Mutating an antibody against a Morganella morganii protein

Our target was the DNA-directed RNA polymerase subunit alpha C-terminal domain-containing protein from Morganella morganii.

Target sequence: MARFEILTRGDSFPEILELGLSVRAANCLKQAGIVTTGLLLKETEVNLLRIPGIGSQILREIIESIKPFGLKLKKDSNSE

Starting antibody Fv, with heavy and light chains each numbered sequentially: VH: QVQLVQSGAEVKKPGASVKVSCKASGYTFTSFSMNWVRQAPGQGLEWMGNISPKSGETNYNEKFKNRVTMTRDTSTSTVYMELSSLRSEDTAVYYCARDTGVNLNYWGQGTLVTVSS VL: DIVMTQSPDSLAVSLGERATINCKSSQSLYISEFNDYLLTWYQQKPGQPPKLLIYWASDQASGVPDRFSGSGSGTDFTLTISSLQAEDVAVYYCQNSLGLPLTFGGGTKVEIK

This is the structural model for those sequences.
């Protein structure tokens, strides 16, 4: 997986396992093919909610897991 | 608890060098770049450069590139900033700050370096 | 280098009133991968290191009171303190978080009127 170059201040994103997600959240992402943090960050909240097993509680868990790293999901196109 | 603890204040003469340390604790040292930012008395903030603790790679502000060296010791979770050929205008508080990739979310307490003859 | 320009240099505001600080960047801070802006605000009280307030232009850092808000897009950004408190007397800095070198605005000193 290529590094997410725009935020490369000499380091890569944390590995998805470093996010501390619950087994359920991690399995939902894995089954959707979201196996790296870089892939996760390309998703919007709307897109994640469409993944089987990801409801509002797991979505909140995902959002909270990336906050300590200063990261957020991609904004929806209509978030303005 | 994330903590960045810096070495103590220094008094130096023009032409000397200073090496400031920043010891990190409470997080995975190799997961975040460390930045150095200085502030002359009564002045604003000036970015000096950063270092990747994982790889040791550095990026220096062009203003300092010939006088600054940043290193790290992963066994002690410590980064160092050395500034050579000191001048009176290098008198400042020097901060280390942890970089998330999008912000500097934890800062050391600062190290005053005074350069006077 | 991305030049960050803050205004005003100093601002006197009565307790409980709104303080507004502007920050302008010499180029857009937009990052398409996130559809957002990499603009950061810091607060610095006398004798203390800077403290992260706002990142991604509008996201509050942990522990930051709700009266602090950030807004803006492109090259024009604003920090608003909706109801100034005595403990908000500080210098506020905006920062380019998009690229190296990291660059800061000149600071805005906020005082009680």
């Amino acid at each position: 997986m290529a590094r997410f170059e725009i935020l490369t201040r000499g380091d890569s994103f944390p590995e998805i396992l470093e996010l501390g997600l619950s087994v359920r959240a991690a399995n939902c992402l894995k089954q959707a093919g979201i196996v790296t943090t870089g892939l996760l960050l390309k998703e919007t909240e709307v897109n994640l909610l469409r993944i089987p097993g990801i409801g509002s509680q797991i979505l909140r868990e995902i959002i909270e897991s990336i906050k300590p790293f200063g990261l957020k999901l991609k904004k929806d196109s209509n978030s303005e | 608890q994330v903590q960045l603890v810096q070495s103590g204040a220094e008094v130096k003469k023009p032409g000397a060098s200073v090496k400031v340390s920043c010891k990190a604790s409470g997080y995975t040292f190799t997961s975040f770049s460390m930045n150095w930012v200085r502030q002359a008395p009564g002045q604003g903030l000036e970015w000096m450069g950063n270092i990747s603790p994982k790889s040791g790679e550095t990026n220096y502000n062009e203003k300092f590139k010939n006088r600054v060296t940043m290193t790290r010791d992963t066994s002690t979770s410590t980064v160092y900033m050395e500034l050579s050929s000191l001048r009176s205008e290098d008198t400042a508080v020097y901060y280390c700050a942890r970089d998330t990739g999008v912000n500097l979310n934890y800062w050391g307490q600062g190290t005053l370096v005074t350069v006077s003859s | 280098d991305i030049v960050m320009t803050q205004s005003p240099d100093s601002l006197a505001v009565s307790l409980g009133e709104r303080a507004t600080i502007n920050c302008k960047s010499s180029q857009s801070l937009y990052i398409s991968e996130f559809n957002d802006y990499l603009l950061t605000w810091y607060q610095q009280k006398p004798g203390q290191p800077p403290k992260l307030l706002i990142y991604w232009a509008s996201d509050q850092a942990s522990g930051v009171p709700d009266r602090f808000s950030g807004s803006g897009s492109g090259t024009d950004f604003t920090l608003t303190i909706s109801s100034l408190q005595a403990e908000d007397v500080a210098v506020y800095y905006c920062q380019n978080s998009l690229g190296l070198p990291l660059t800061f605005g000149g600071g805005t000193k906020v005082e009680i009127k």

Every structure and every effect on binding you will hear about came from computation, not experiment.

We began with heavy S33T and heavy N50E. Heavy S33 hydrogen-bonded to target D11, while heavy N50 only grazed target R9. Scored against the target, this mutant showed essentially no change in predicted affinity. The pose shifted, the threonine lost the bond to D11, and the glutamate found no lasting partner. Bonds to target R9 gave way to bonds to target R3, perhaps an even trade. We kept the starting design.

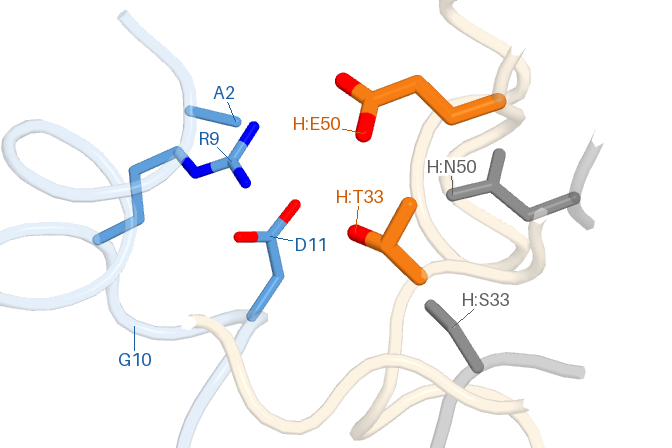
Heavy S33T and N50E near target R9, G10 and D11, with old side chains in gray, new ones in orange and target residues in blue. Here and below, any dashes link polar atoms that lie close in one sampled model; the description keeps to bonds found in a majority of the models.

Next came heavy N105E and light S97N. Heavy N105 brushed target P68, and light S97 made a backbone hydrogen bond to target R9. With both installed, the antibody was predicted to be a roughly equivalent binder. The glutamate still only brushed P68 and the asparagine lost R9, suggesting that this bond was dispensable. Neither mutation was kept.

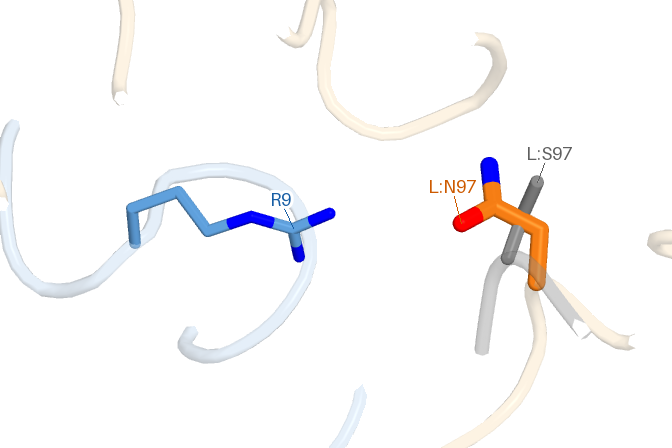
Light S97N beside target R9.

In light CDR1, E33Q and D36Y replaced a glutamate resting on target F4 and an aspartate salt-bridged to target K72 and K75. The prediction was that this mutant may well bind less tightly than the running best, and we dropped it. It could not be placed reliably on the target. Removing negative charge beside those lysines was a plausible cause.

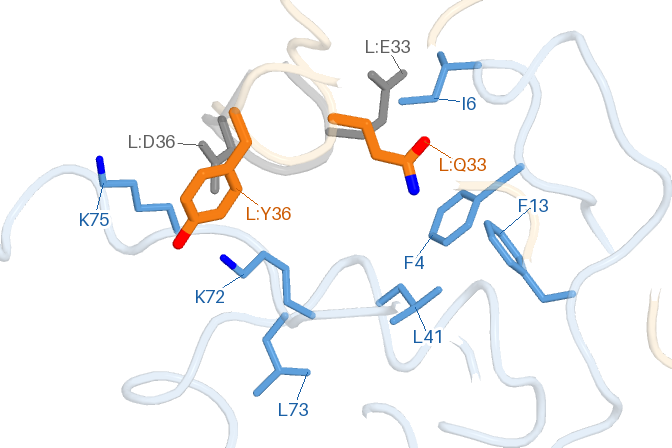
Light E33Q and D36Y with target F4, K72 and K75.

Then we had heavy S31R and light F34I. The serine, in heavy CDR1, hardly reached target E18, while the phenylalanine lay against target F4, L7, L41 and K72. So here was the deal: this mutant was predicted to bind better, and it became the running best. The arginine formed a salt bridge with target E18, hydrogen-bonded to the F13 backbone and leaned on P14. The isoleucine retained target F4, K72 and a backbone bond to K75. A long, positive side chain reaching an acid was an appealing explanation, though the mutations were not tested separately.

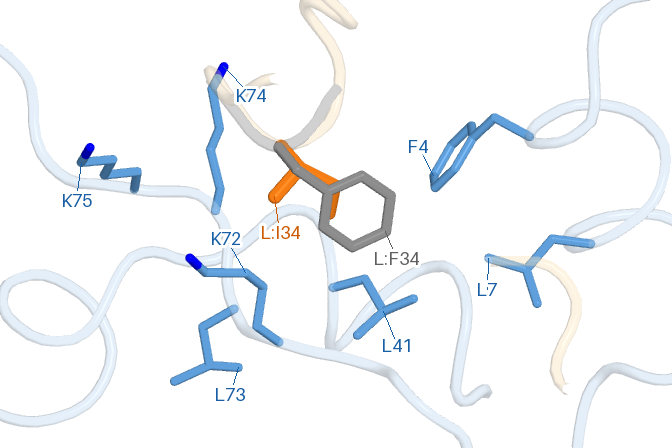
Light F34I among target F4, L7, L41, K72 and K75.

Light D59G and L100G involved a CDR2 aspartate salt-bridged to target K72 and a CDR3 leucine with no regular contact. The binder bearing them was modelled as engaging the target less tightly than the running best, so it was set aside. The salt bridge disappeared, the pose moved, and light W56 lost its hydrogen bond to target G70. The aspartate had probably helped anchor that region.

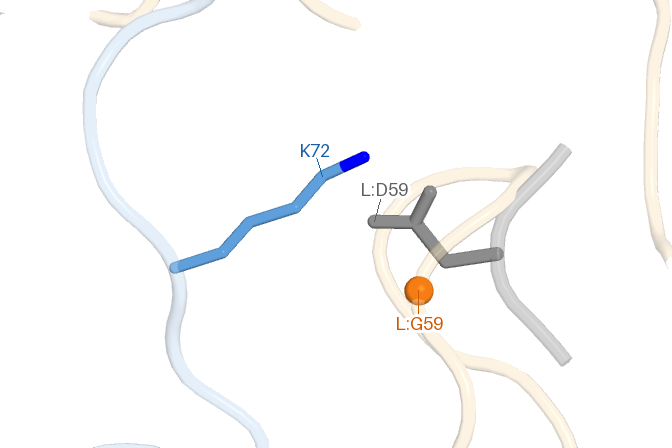
Light D59G beside target K72.

Light D36M and L100E changed the other aspartate paired with target K72, along with that same idle leucine. The model suggested that they left affinity far lower than before, and neither was kept. No dependable pose emerged. Methionine, like tyrosine earlier, could not balance the lysine's charge, which again pointed toward an acid at light 36.

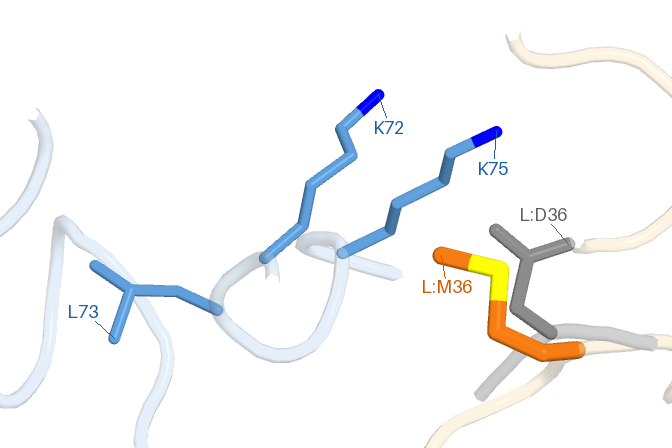
Light D36M with target K72, L73 and K75.

Back on the heavy chain, we took S33H and G101P. By now the serine had no consistent contact, and the CDR3 glycine only skimmed target L7. Against the target, the mutant scored a predicted gain in affinity and became the running best. The histidine hydrogen-bonded to target D11 and touched S12, while the proline nestled against target F69 and L71. Proline may have supplied a compact hydrophobic surface and stiffened the loop, but either mutation could have contributed.

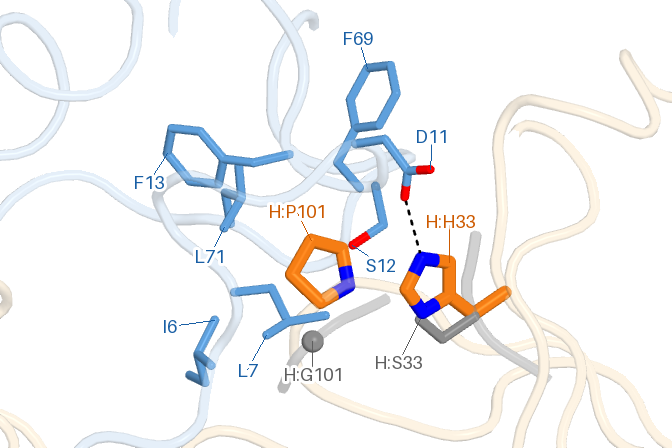
Heavy G101P and S33H with target D11, S12, F69 and L71.

Heavy N105D came with light N35W. The heavy asparagine sat at the edge of target P68, and the light one touched target K74 and hydrogen-bonded to the K75 backbone. With these installed, the antibody was expected to be an inferior binder, and we passed it over. The tryptophan spread across target K74, S77 and N78, but the pose shifted and heavy R31 lost its hold on target D11 and S12. A broader contact on one side may have cost contacts on the other.

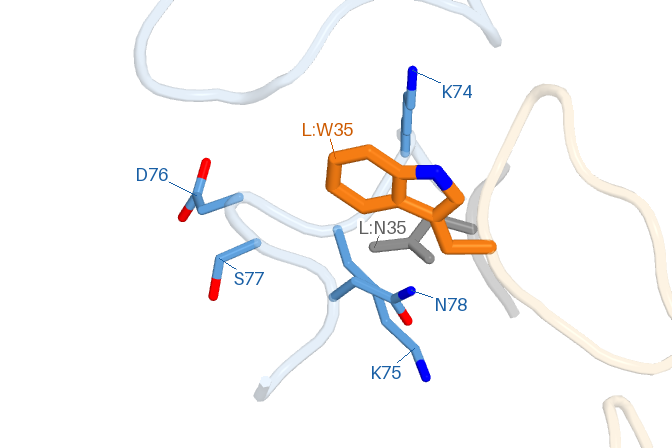
Light N35W along target K74, K75, S77 and N78.

Next were heavy R31Y and light N35I. Besides pairing with target E18, the arginine now bonded to the backbone of D11, S12 and F13 and touched P14 and F69. Light N35 still held target K74 and K75. This mutant, by prediction, may well bind less tightly than the running best, which stayed in place. The tyrosine rested on target E18 and F69 without the salt bridge or backbone bonds, and the isoleucine kept only K74. Losing those polar interactions was the likely cost.

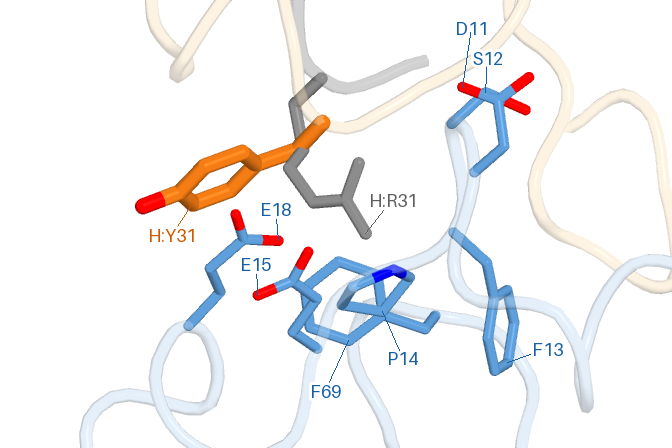
Heavy R31Y near target F13, P14, E18 and F69.

Heavy P101L and light E33R replaced the proline against target F69 and L71 and a glutamate loosely neighboring target F4, L41, K42 and K74. The deal here was much worse predicted binding, so neither stayed. The complex could not be modelled with confidence. Leucine may have lacked the shape the loop needed, or arginine may have been repelled by the lysines.

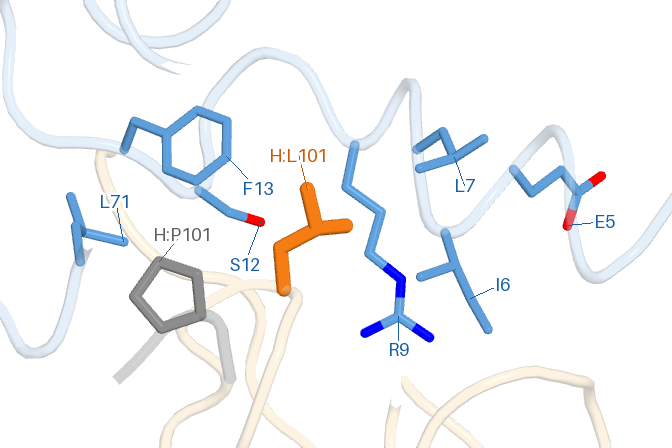
Heavy P101L near target L7, S12, F13 and L71.

Heavy R31D and F32L altered the arginine paired with target E18 and the adjacent phenylalanine on target F69. The binder bearing them was computed to engage far less tightly than the running best, and was discarded. The leucine touched target F13 and F69, but the aspartate put negative charge close to E18. The pose shifted and heavy P101 left F69. Charge repulsion was the most natural reading.

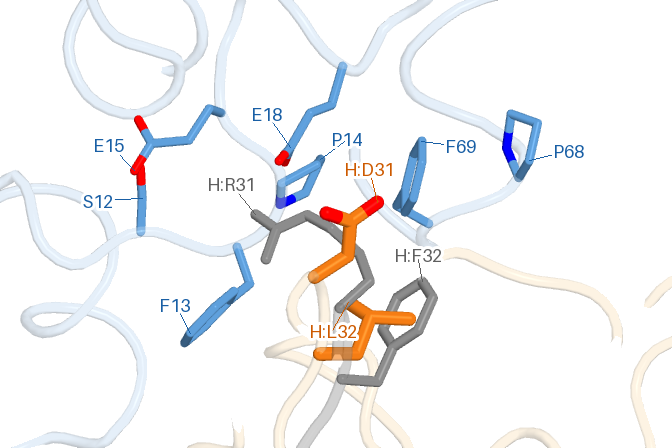
Heavy R31D and F32L with target F13, E18 and F69.

Light L38E and D59I changed a leucine without a settled contact and, once more, the CDR2 aspartate bridging to target K72. The model put affinity far lower than before, and we kept neither. There was no trustworthy pose to inspect, but isoleucine, like glycine before it, offered the lysine no countercharge.

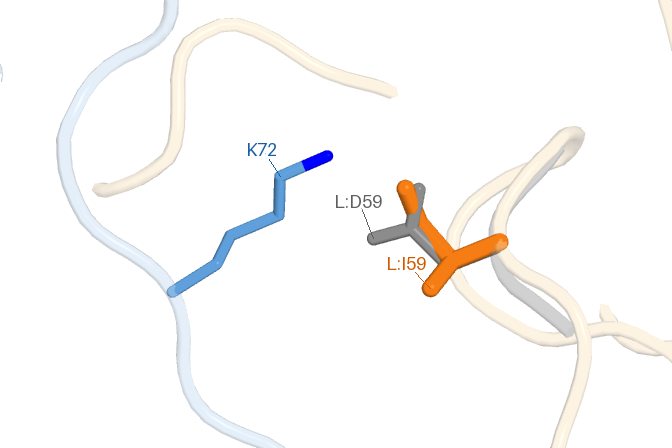
Light D59I beside target K72, laid onto the earlier design's pose.

Then came light I34N and W56Q. The isoleucine contacted target L41 and K72 and shared a backbone bond with K75. The tryptophan lay against target K72 and hydrogen-bonded to the G70 backbone. Scoring this mutant gave a large predicted loss in affinity, and it was dropped. Its placement was uncertain. Both amides removed hydrophobic surface that had probably covered the target's leucine and the lysine's aliphatic stem.

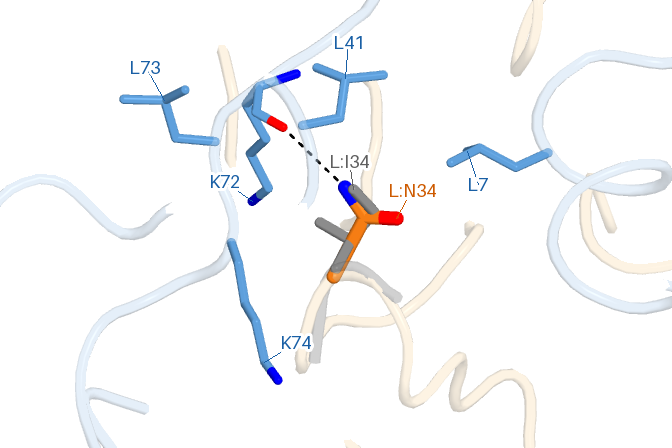
Light I34N near target L7, L41 and K72.

Heavy S55H and light I31H replaced a CDR2 serine just within reach of target D11 and a CDR1 isoleucine against target F4. With the histidines installed, the antibody was predicted to be a far inferior binder, so the running best stood. No convincing arrangement was found. A polar ring may have suited F4 less well than isoleucine did.

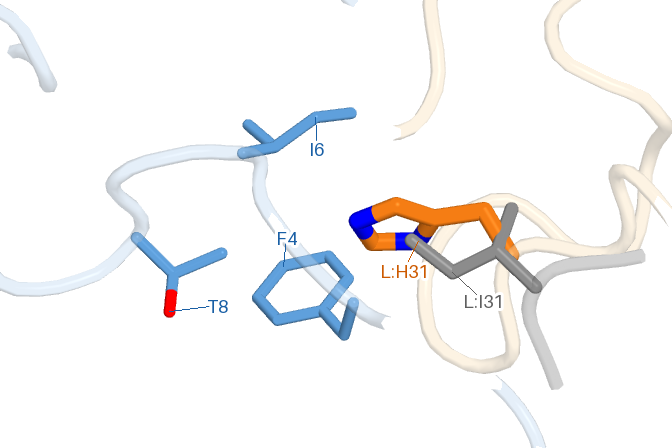
Light I31H near target F4, I6 and T8, laid onto the earlier design's pose.

Heavy R31F and N103W changed the arginine spanning target D11 to P14 and E18, plus an asparagine grazing target G70. In the model, this mutant bound far less tightly than the running best, and we left it behind. The phenylalanine touched target P14 and E18, and the tryptophan reached F69 and G70, but heavy H33 lost its bond to target D11. As with tyrosine, aromatic contact apparently could not replace arginine's charge and hydrogen bonds.

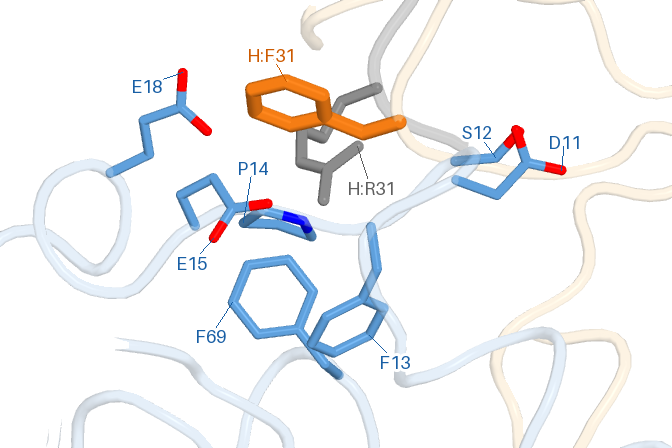
Heavy R31F near target F13, P14 and E18.

Light N35W returned, this time with light S97K. The asparagine held target K74 and the K75 backbone, while the serine had no persistent contact. And here was the deal: binding was predicted to be better, giving us a new running best. The tryptophan again covered target K74, S77 and N78, and the lysine made no stable contact. The pose shifted, bringing heavy D99 and P101 onto target S12, while heavy R31 again lost contacts around D11 and S12. Since the same tryptophan had fared worse alongside heavy N105D, its partner mutation seemed to matter, in a way the contacts did not explain.

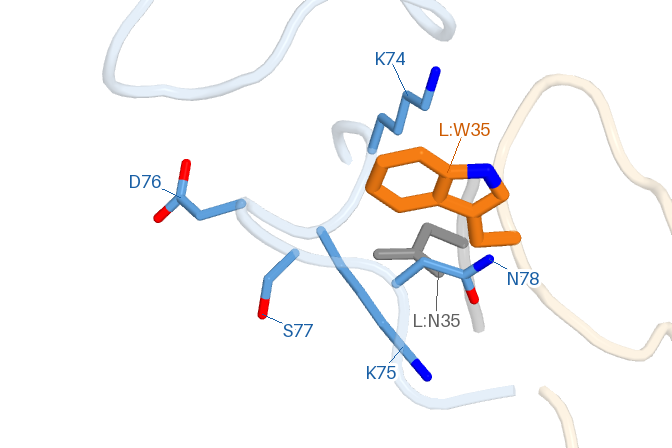
Light N35W against target K74, S77 and N78.

Heavy V102N and light I31E replaced a valine against target G70 and the isoleucine on target F4. The binder bearing them was expected to engage much less tightly than the running best, and was not kept. Its pose was unreliable. Both mutations put polar groups where nonpolar ones had made contact, and glutamate may have suited F4 as poorly as histidine.

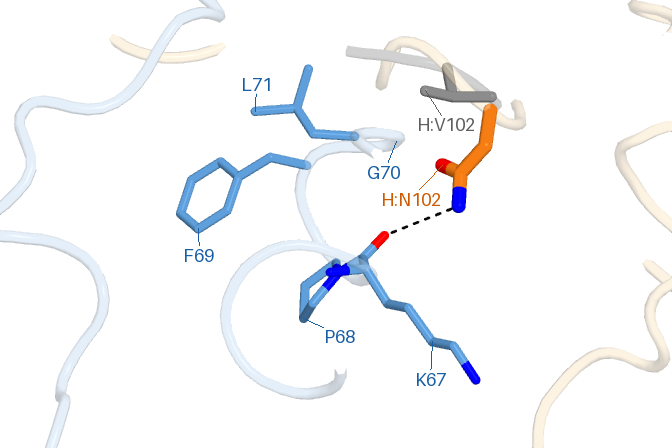
Heavy V102N near target F69, G70 and L71.

Heavy H33S and light Y37N changed a histidine resting on target D11 and a tyrosine lightly touching target E80. The model suggested that they left affinity higher than before, and both were kept. The restored serine made a backbone hydrogen bond to target S12, the asparagine had no regular partner, and light L38 gained contact with target L7. Smaller side chains may have let the loops settle in the shifted pose, so the histidine's value could have depended on its surroundings.

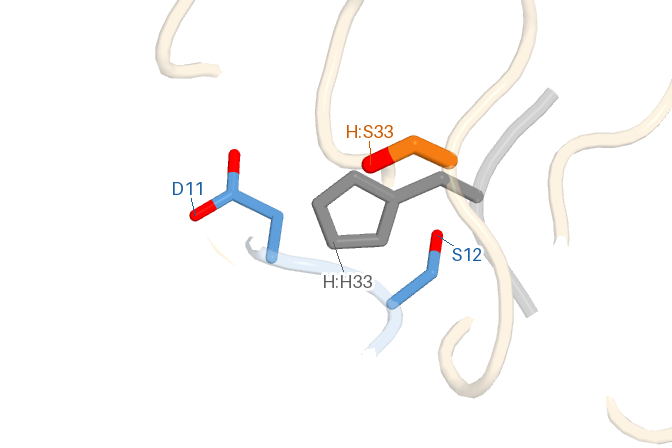
Heavy H33S beside target D11 and S12.

That mutant was the overall best, with a confidently modelled interface and far better predicted binding than the start. It carried heavy S31R and G101P, and light F34I, N35W, Y37N and S97K.

Final sequence: VH: QVQLVQSGAEVKKPGASVKVSCKASGYTFTRFSMNWVRQAPGQGLEWMGNISPKSGETNYNEKFKNRVTMTRDTSTSTVYMELSSLRSEDTAVYYCARDTPVNLNYWGQGTLVTVSS VL: DIVMTQSPDSLAVSLGERATINCKSSQSLYISEIWDNLLTWYQQKPGQPPKLLIYWASDQASGVPDRFSGSGSGTDFTLTISSLQAEDVAVYYCQNKLGLPLTFGGGTKVEIK

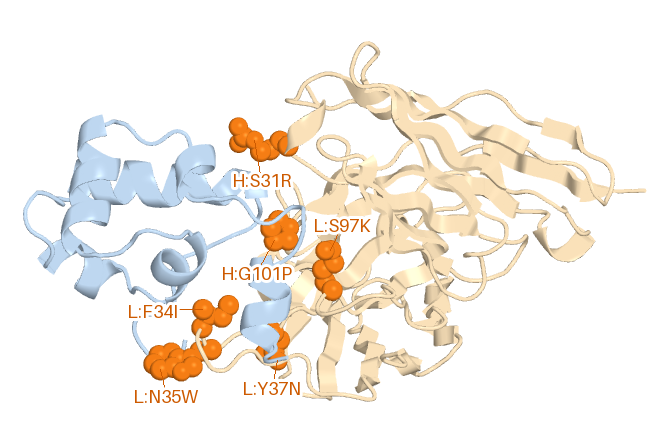
The final complex, with the target pale blue, the binder pale orange and side chains that differ from the start as orange spheres.

So what did this target want? With mutations made in pairs, the lessons for single positions were inferences. The predictions favored acids at light 36 and 59 to pair with target K72, and tryptophan at light 56 against K72 and G70. They favored hydrophobic residues at light 31, 34 and 38 for the patch formed by target F4, L7 and L41. Tryptophan at light 35 covered target K74, S77 and N78, but was favored only alongside light K97.

On the heavy chain, the predictions favored F32 on target F69, proline at 101 against F69 and L71, and valine at 102 on G70, with S33 and D99 bonding to target S12. They preferred arginine at heavy 31 to an aromatic or an acid, although in the final pose it bonded to the backbone of target E18 and touched F69, without the earlier salt bridge. What they disfavored was removing the acids around target K72, putting like charge beside target E18, and making the hydrophobic contacts polar.